Researcher: The target is a bacterial DUF302 domain-containing protein. The site spans two helices and nearby strands and loops, and the binder is a nanobody, numbered sequentially.

Target: MKCGLKKKVTLPFAQSIANIKKELSNEGFLVLTEFNMRAILKDALGVEFESYILLGVLNPAFTHRILISQKEAGIFLPIQIAIYEEFGEIWVCSELASDSMGGAENPQLADIAAEMDISIGRAMERV

Starting nanobody: QVQLVESGGGSVQPGGSLRLSCVVSGYTSSINEMGWFRQVPGKGLEWVSGIYTKSGKTYYADSVKGRFTISQDNAKNTVYLQMNSLKPEDTAMYYCAAYNYDYPFKALEEYWGKGTQVTVSS

A model of the two together, with the target as the first chain:
Amino acid sequence: MKCGLKKKVTLPFAQSIANIKKELSNEGFLVLTEFNMRAILKDALGVEFESYILLGVLNPAFTHRILISQKEAGIFLPIQIAIYEEFGEIWVCSELASDSMGGAENPQLADIAAEMDISIGRAMERV
Amino acid sequence: QVQLVESGGGSVQPGGSLRLSCVVSGYTSSINEMGWFRQVPGKGLEWVSGIYTKSGKTYYADSVKGRFTISQDNAKNTVYLQMNSLKPEDTAMYYCAAYNYDYPFKALEEYWGKGTQVTVSS
Repeated sequence: MKCGLKKKVTLPFAQSIANIKKELSNEGFLVLTEFNMRAILKDALGVEFESYILLGVLNPAFTHRILISQKEAGIFLPIQIAIYEEFGEIWVCSELASDSMGGAENPQLADIAAEMDISIGRAMERV
Repeated sequence: QVQLVESGGGSVQPGGSLRLSCVVSGYTSSINEMGWFRQVPGKGLEWVSGIYTKSGKTYYADSVKGRFTISQDNAKNTVYLQMNSLKPEDTAMYYCAAYNYDYPFKALEEYWGKGTQVTVSS
């Protein structure tokens, strides 16, 4: 499994999410989905789990370019970012667009994906 | 129904101190975290400090570490920010935030106060 961007953050769990959303917004990303996995697992299975939120984020400008280049690439959107607690630490883990769309078969799509990864990387650096 | 009211803002000279308070009302059981953010006009929100309400564990942005102290009084549903050694760059609107992510909430529940102004100038 190819690793995306992963970073330990030194803020409380929910405040980390607020900060990440702000930095993603500064890069033009919208948060379209937010799943509280702890609540979902408790509701569905009755199990307790550590704090875990999954964000689906999308930059409209990049998305427009991606879909014009190759319409079926929309299946890889939105980009998933997980924020979770593990052993008392808070982690942020982002997938990279290039992991799914960076193939050599469409160089234009690969270039767009690389640009999007740089934009996500800037947001992650500032959290 | 949940309401946050900040107080304690004002004007001070560099090196001075202020104590901000945030009173939470209208909640029945669970606020997991509280924190302070600040905003300079024309700039985005900046995270300042936070606390887990149950454990009392505290966190600070590097820019305020050693100068600011967050604390809580659970009996009064109040969180404080003691601000010492204030600098002109601490001038901002300060907002209190509260977060709930316990079952059954499928997403993060967030609540914000209206803010209190802090001005540090000679």

Modeller: All structures and binding effects here are computed, not measured, and may be mistaken.

Researcher: Is the Gly35Ser/Tyr99His mutant predicted to bind more strongly than the starting nanobody?

Modeller: No, it appears to bind more weakly. In CDR3, Tyr99 rests against target Ala14, Gln15 and Ala18, while the smaller histidine reaches only Ala14. CDR1 position 35 grazes target Gln15 either way. The nanobody shifts, and its Glu33 and Met34 lose their hydrogen bonds to that glutamine.

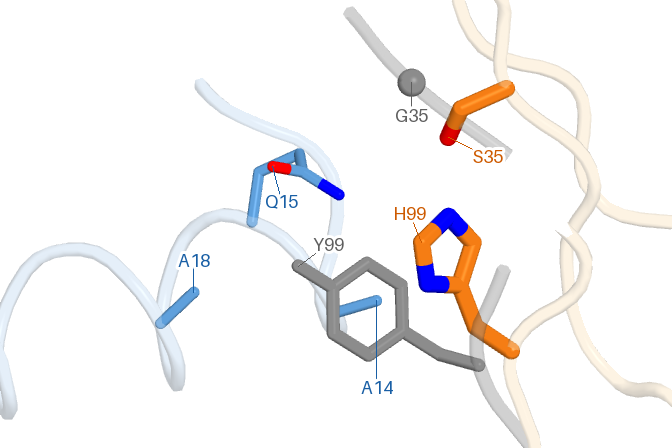
Gly35Ser/Tyr99His, with old side chains gray, new ones orange, and target Ala14, Gln15 and Ala18 blue. Each close-up shows one of several predicted models, with close polar atoms joined by dashes; some don't hold up in repeat predictions, and the text doesn't count them.

Researcher: How does binding shift, if at all, with Gly35Asp/Leu108Arg?

Modeller: Predicted binding falls sharply, and no reliable complex emerges. CDR3's Leu108 lay against target Ala14 and Ile17, a nonpolar patch that probably suits arginine poorly, though either new charge could be responsible.

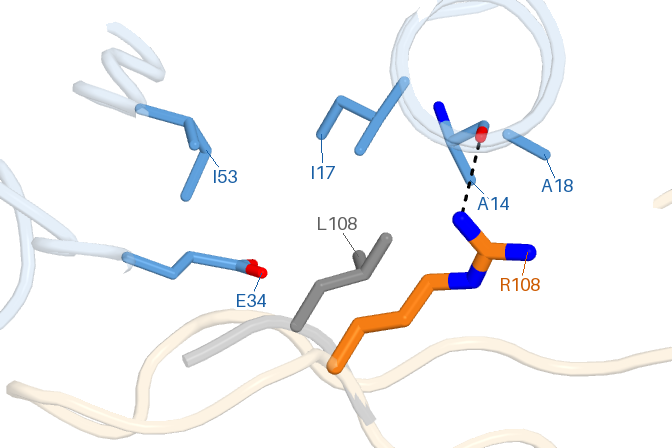
Leu108Arg beside target Ala14, Ile17 and Glu34.

Researcher: Is the effect of Tyr52Val/Tyr99Asn on affinity positive, negative or null?

Modeller: Strongly negative, as modelled. CDR2's Tyr52 covers target Pro12 and hydrogen-bonds to the Phe13 backbone; valine, short and without a hydroxyl, does neither. Asn99 retains only target Ala14, and the nanobody moves.

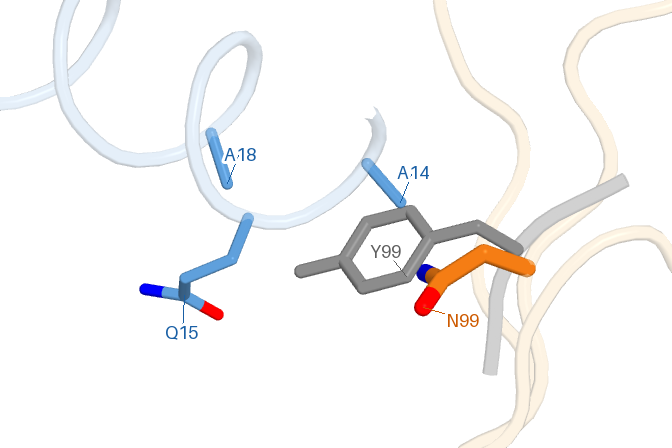
Tyr99Asn beside target Ala14, Gln15 and Ala18.

Researcher: Suppose someone swaps in Thr53Val/Leu108Tyr. Is that an upgrade?

Modeller: Yes, a predicted upgrade, and it becomes the current lead. Tyr108 gives up a backbone hydrogen bond to target Glu34 but covers Ala18 as well as Ala14 and Ile17, so the ring may fit this helix better. Binder residues 103 and 104 gain backbone hydrogen bonds to target Asn36. CDR2 position 53 makes no lasting contact either way, but could contribute indirectly.

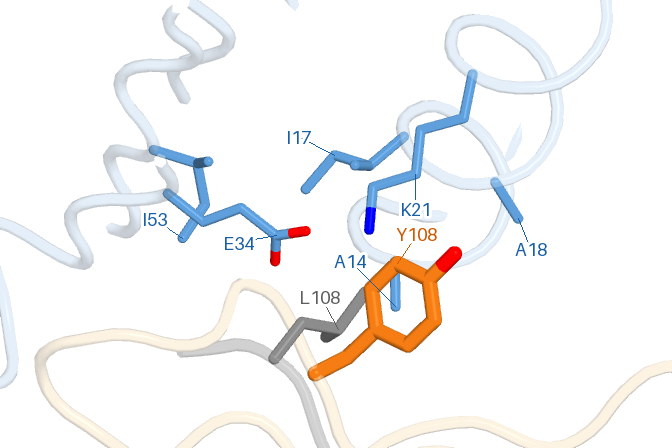
Leu108Tyr beside target Ala14, Ile17, Ala18 and Lys21.

Researcher: Does Tyr52Pro/Tyr99Asn make that lead stick better?

Modeller: No, expected binding is much worse, with no dependable placement. Both rings lay along the target stretch from Pro12 to Gln15, and proline may also distort CDR2.

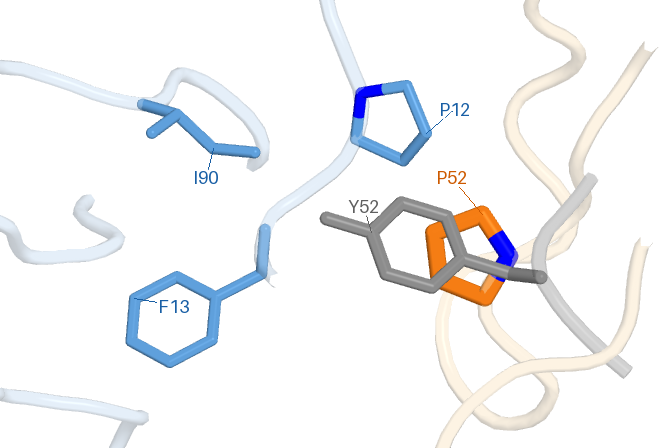
Tyr52Pro beside target Pro12, Phe13 and Ile90.

Researcher: Is the Lys106Thr mutant predicted to bind more strongly?

Modeller: No, it appears weaker. This CDR3 lysine only brushes target Glu34 and Asn36. Threonine gains a backbone hydrogen bond to Asn36, while binder Lys57 loses one to target Gly88. That trade doesn't clearly explain the decline.

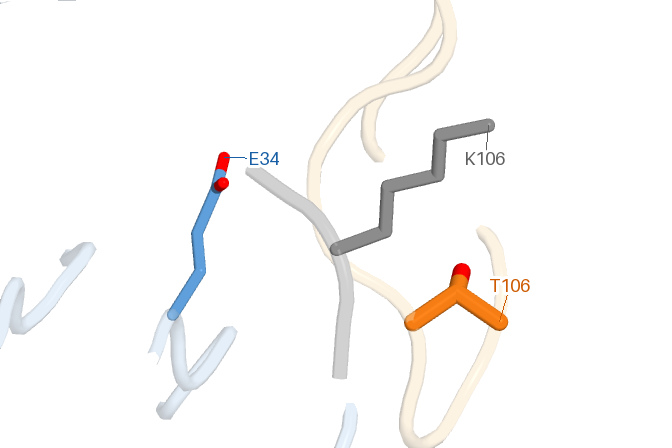
Lys106Thr beside target Glu34.

Researcher: Which way, if any, does Glu33Ser/Tyr103His move binding?

Modeller: Far downward, in the prediction. CDR1's Glu33 hydrogen-bonds to the backbone of target Phe13, Ala14 and Gln15, plus the Gln15 side chain. Its carboxylate probably caps the exposed amides where that helix begins. The shorter serine loses all of this, whereas His103 keeps the backbone bond to target Asn36.

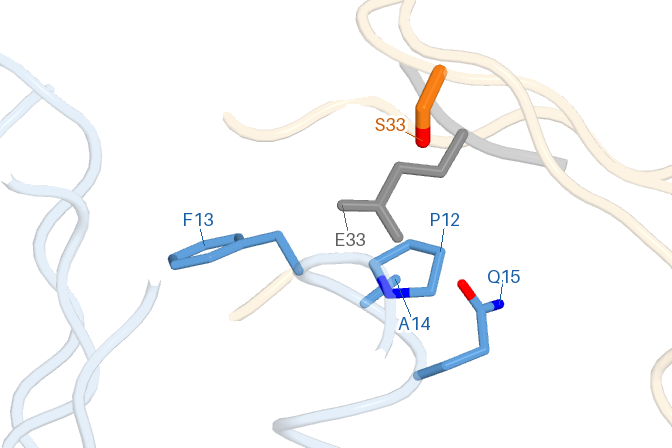
Glu33Ser beside target Pro12 through Gln15.

Researcher: Is Tyr103Ile/Ala107Gln positive, negative or null for affinity?

Modeller: The computed effect is strongly negative. CDR3's Ala107 nestles against target Ile17, Glu34 and Ile53, its backbone bonding to Glu34. Glutamine, perhaps too bulky, loses those contacts. Binder residues 103 and 104 also lose their bonds to target Asn36.

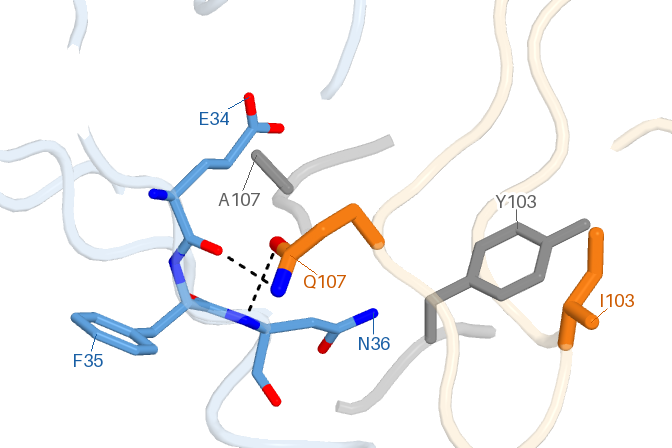
Tyr103Ile/Ala107Gln near target Glu34, Phe35 and Asn36, with the old binder laid onto the new pose.

Researcher: Would swapping in Glu33Val be an upgrade?

Modeller: No, a large predicted downgrade, without a trustworthy pose. Valine's side chain cannot accept hydrogen bonds from the target helix, and this lone change isolates the glutamate's importance.

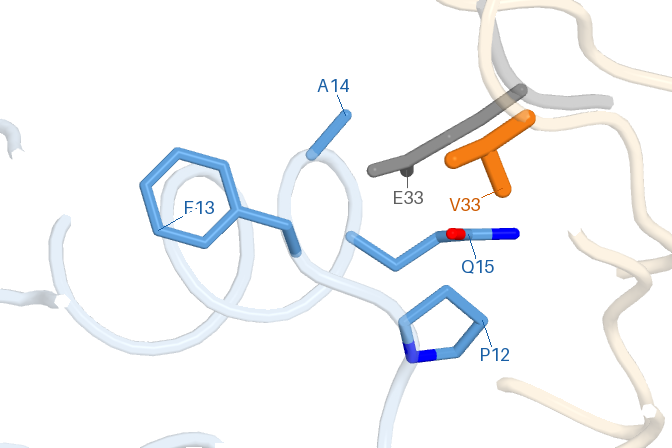
Glu33Val beside target Pro12 through Gln15.

Researcher: Does Tyr99Phe/Tyr101Phe make the binder stick better?

Modeller: No, modelled binding worsens. Phe99 keeps target Ala14 and Gln15 and adds Ala18. Nearby in CDR3, Phe101 loses contact with target Phe13 and a backbone bond to Asn36. The Tyr101 hydroxyl may help seat the loop, but both hydroxyls go together here.

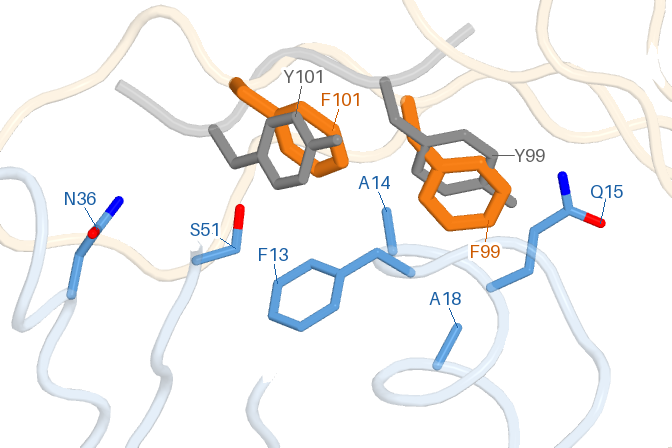
Tyr99Phe/Tyr101Phe beside target Phe13, Ala14, Gln15, Ala18 and Asn36.

Researcher: Is Lys106Thr/Ala107Arg predicted to bind more strongly?

Modeller: No, it looks weaker. Arg107 merely skims target Glu34 where alanine fitted closely, and residues 103 and 104 lose their bonds to target Asn36. Position 106 stays peripheral, but Lys106Thr is unfavorable alone, so arginine's share is unclear.

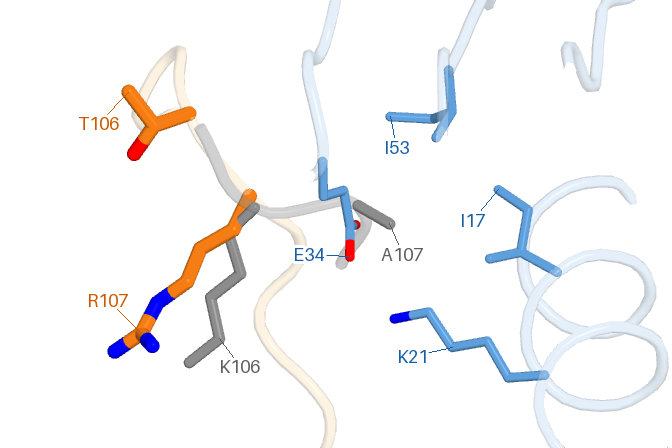
Lys106Thr/Ala107Arg beside target Ile17, Lys21, Glu34 and Ile53.

Researcher: How does binding shift, if at all, with Glu33Trp?

Modeller: It is predicted to drop steeply, leaving no credible arrangement. A bulky indole presumably cannot replace the carboxylate's hydrogen bonds at the target helix's tip.

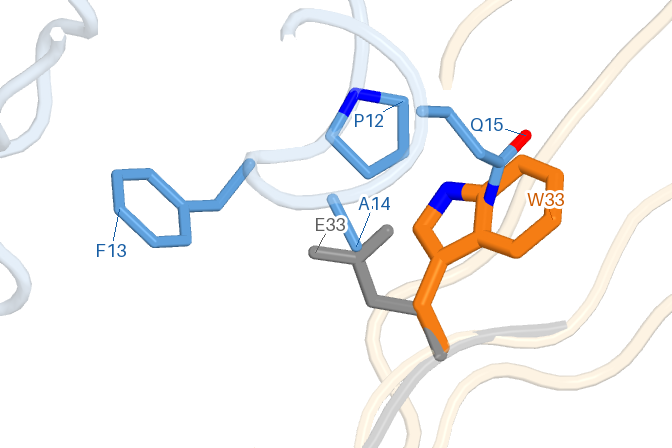
Glu33Trp laid onto the earlier design's pose, beside target Pro12 through Gln15.

Researcher: Is the effect of Gly50Ser/Asp102Ser positive, negative or null?

Modeller: Very negative, by prediction. CDR3 position 102 touches target Asn36 and Ala39 lightly before and after. In CDR2, Ser50 presses on target Pro12, which glycine only grazed, while binder Glu33 loses its hold on target Phe13. The added bulk may displace that glutamate, though losing aspartate's charge could also matter.

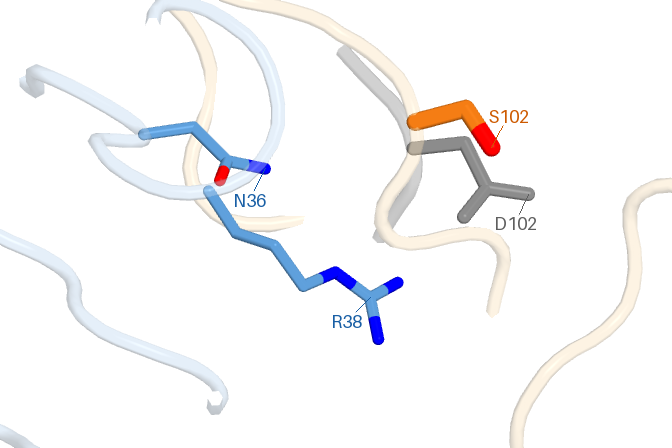
Asp102Ser beside target Asn36 and Arg38.

Researcher: Suppose Asn32Arg/Ile51Ala goes in. Is that an upgrade?

Modeller: Yes, an expected upgrade, and both changes join the current lead. CDR1's Asn32 had no stable contact, and arginine sits near target Arg38, normally a repulsive pairing. CDR2 position 51 remains marginal. Binder Pro104 gains contact with target Ile40, but the changed residues' own contacts don't explain the improvement.

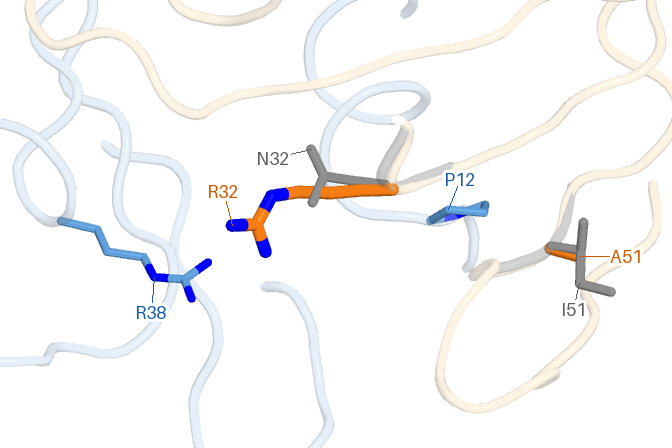
Asn32Arg/Ile51Ala beside target Pro12 and Arg38.

Researcher: Does Tyr103Lys make this lead stick better?

Modeller: Yes, predicted binding improves, and the change is kept. Lysine preserves the backbone bond to target Asn36, while binder Phe105 loses contact with target Ile40. The positive charge might suit nearby target Asp43, but no salt bridge appears, so the cause is uncertain.

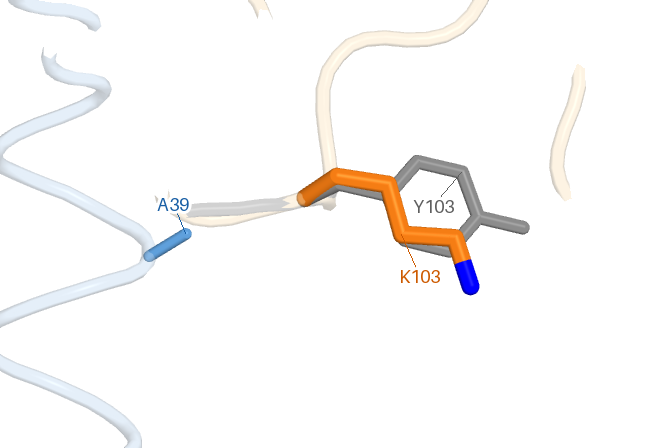
Tyr103Lys beside target Ala39.

Researcher: Is Gly50Ala/Pro104His predicted to bind more strongly?

Modeller: No, it appears far weaker, with no convincing bound structure. Pro104 paired backbones with target Asn36 and leaned on Ala39 and Ile40. Histidine may loosen that part of CDR3, or Ala50 may crowd target Pro12.

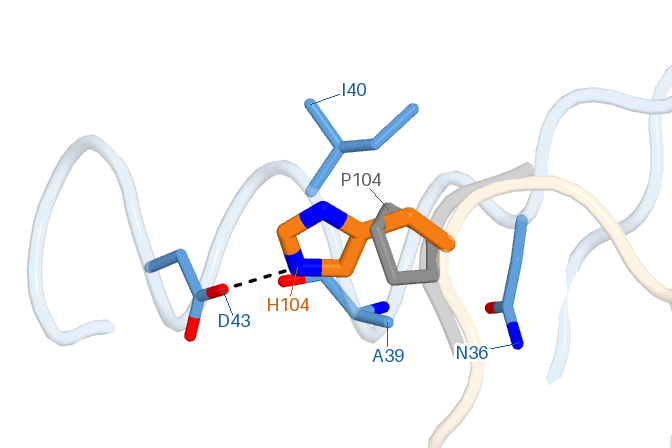
Pro104His beside target Asn36, Ala39, Ile40 and Asp43.

Researcher: Which design comes out best overall?

Modeller: The one carrying Asn32Arg/Ile51Ala/Thr53Val/Tyr103Lys/Leu108Tyr, which has a confidently modelled interface and is predicted to bind far better than the start.

Its sequence: QVQLVESGGGSVQPGGSLRLSCVVSGYTSSIREMGWFRQVPGKGLEWVSGAYVKSGKTYYADSVKGRFTISQDNAKNTVYLQMNSLKPEDTAMYYCAAYNYDKPFKAYEEYWGKGTQVTVSS

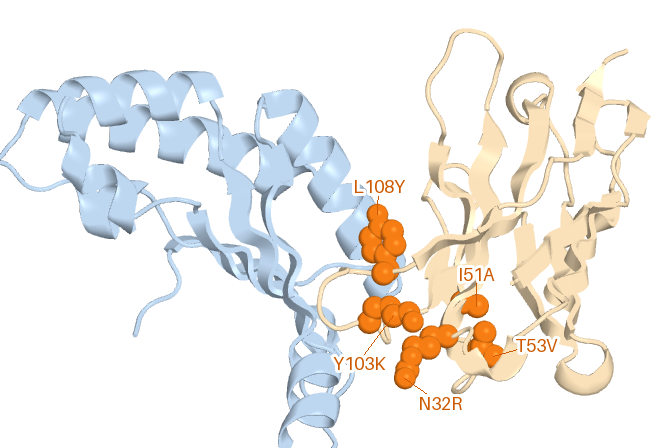
The final complex, with the target pale blue, the binder pale orange and side chains differing from the start as orange spheres.

Researcher: What does this target want from a binder?

Modeller: The predictions favor glutamate at binder position 33, bonding to the start of the target's Phe13 helix, with tyrosines at 52, 99, 101 and 108 along that helix and the preceding Pro12. They also favor CDR3 backbone bonds to target Glu34 and Asn36, with lysine at 103, proline at 104 and a small alanine at 107.

They disfavor replacing Glu33 or putting threonine at 106. On the less certain evidence of paired changes, they also argue against shrinking the rings at 52 and 99, enlarging Gly35, Gly50 or Ala107, and placing arginine at 108.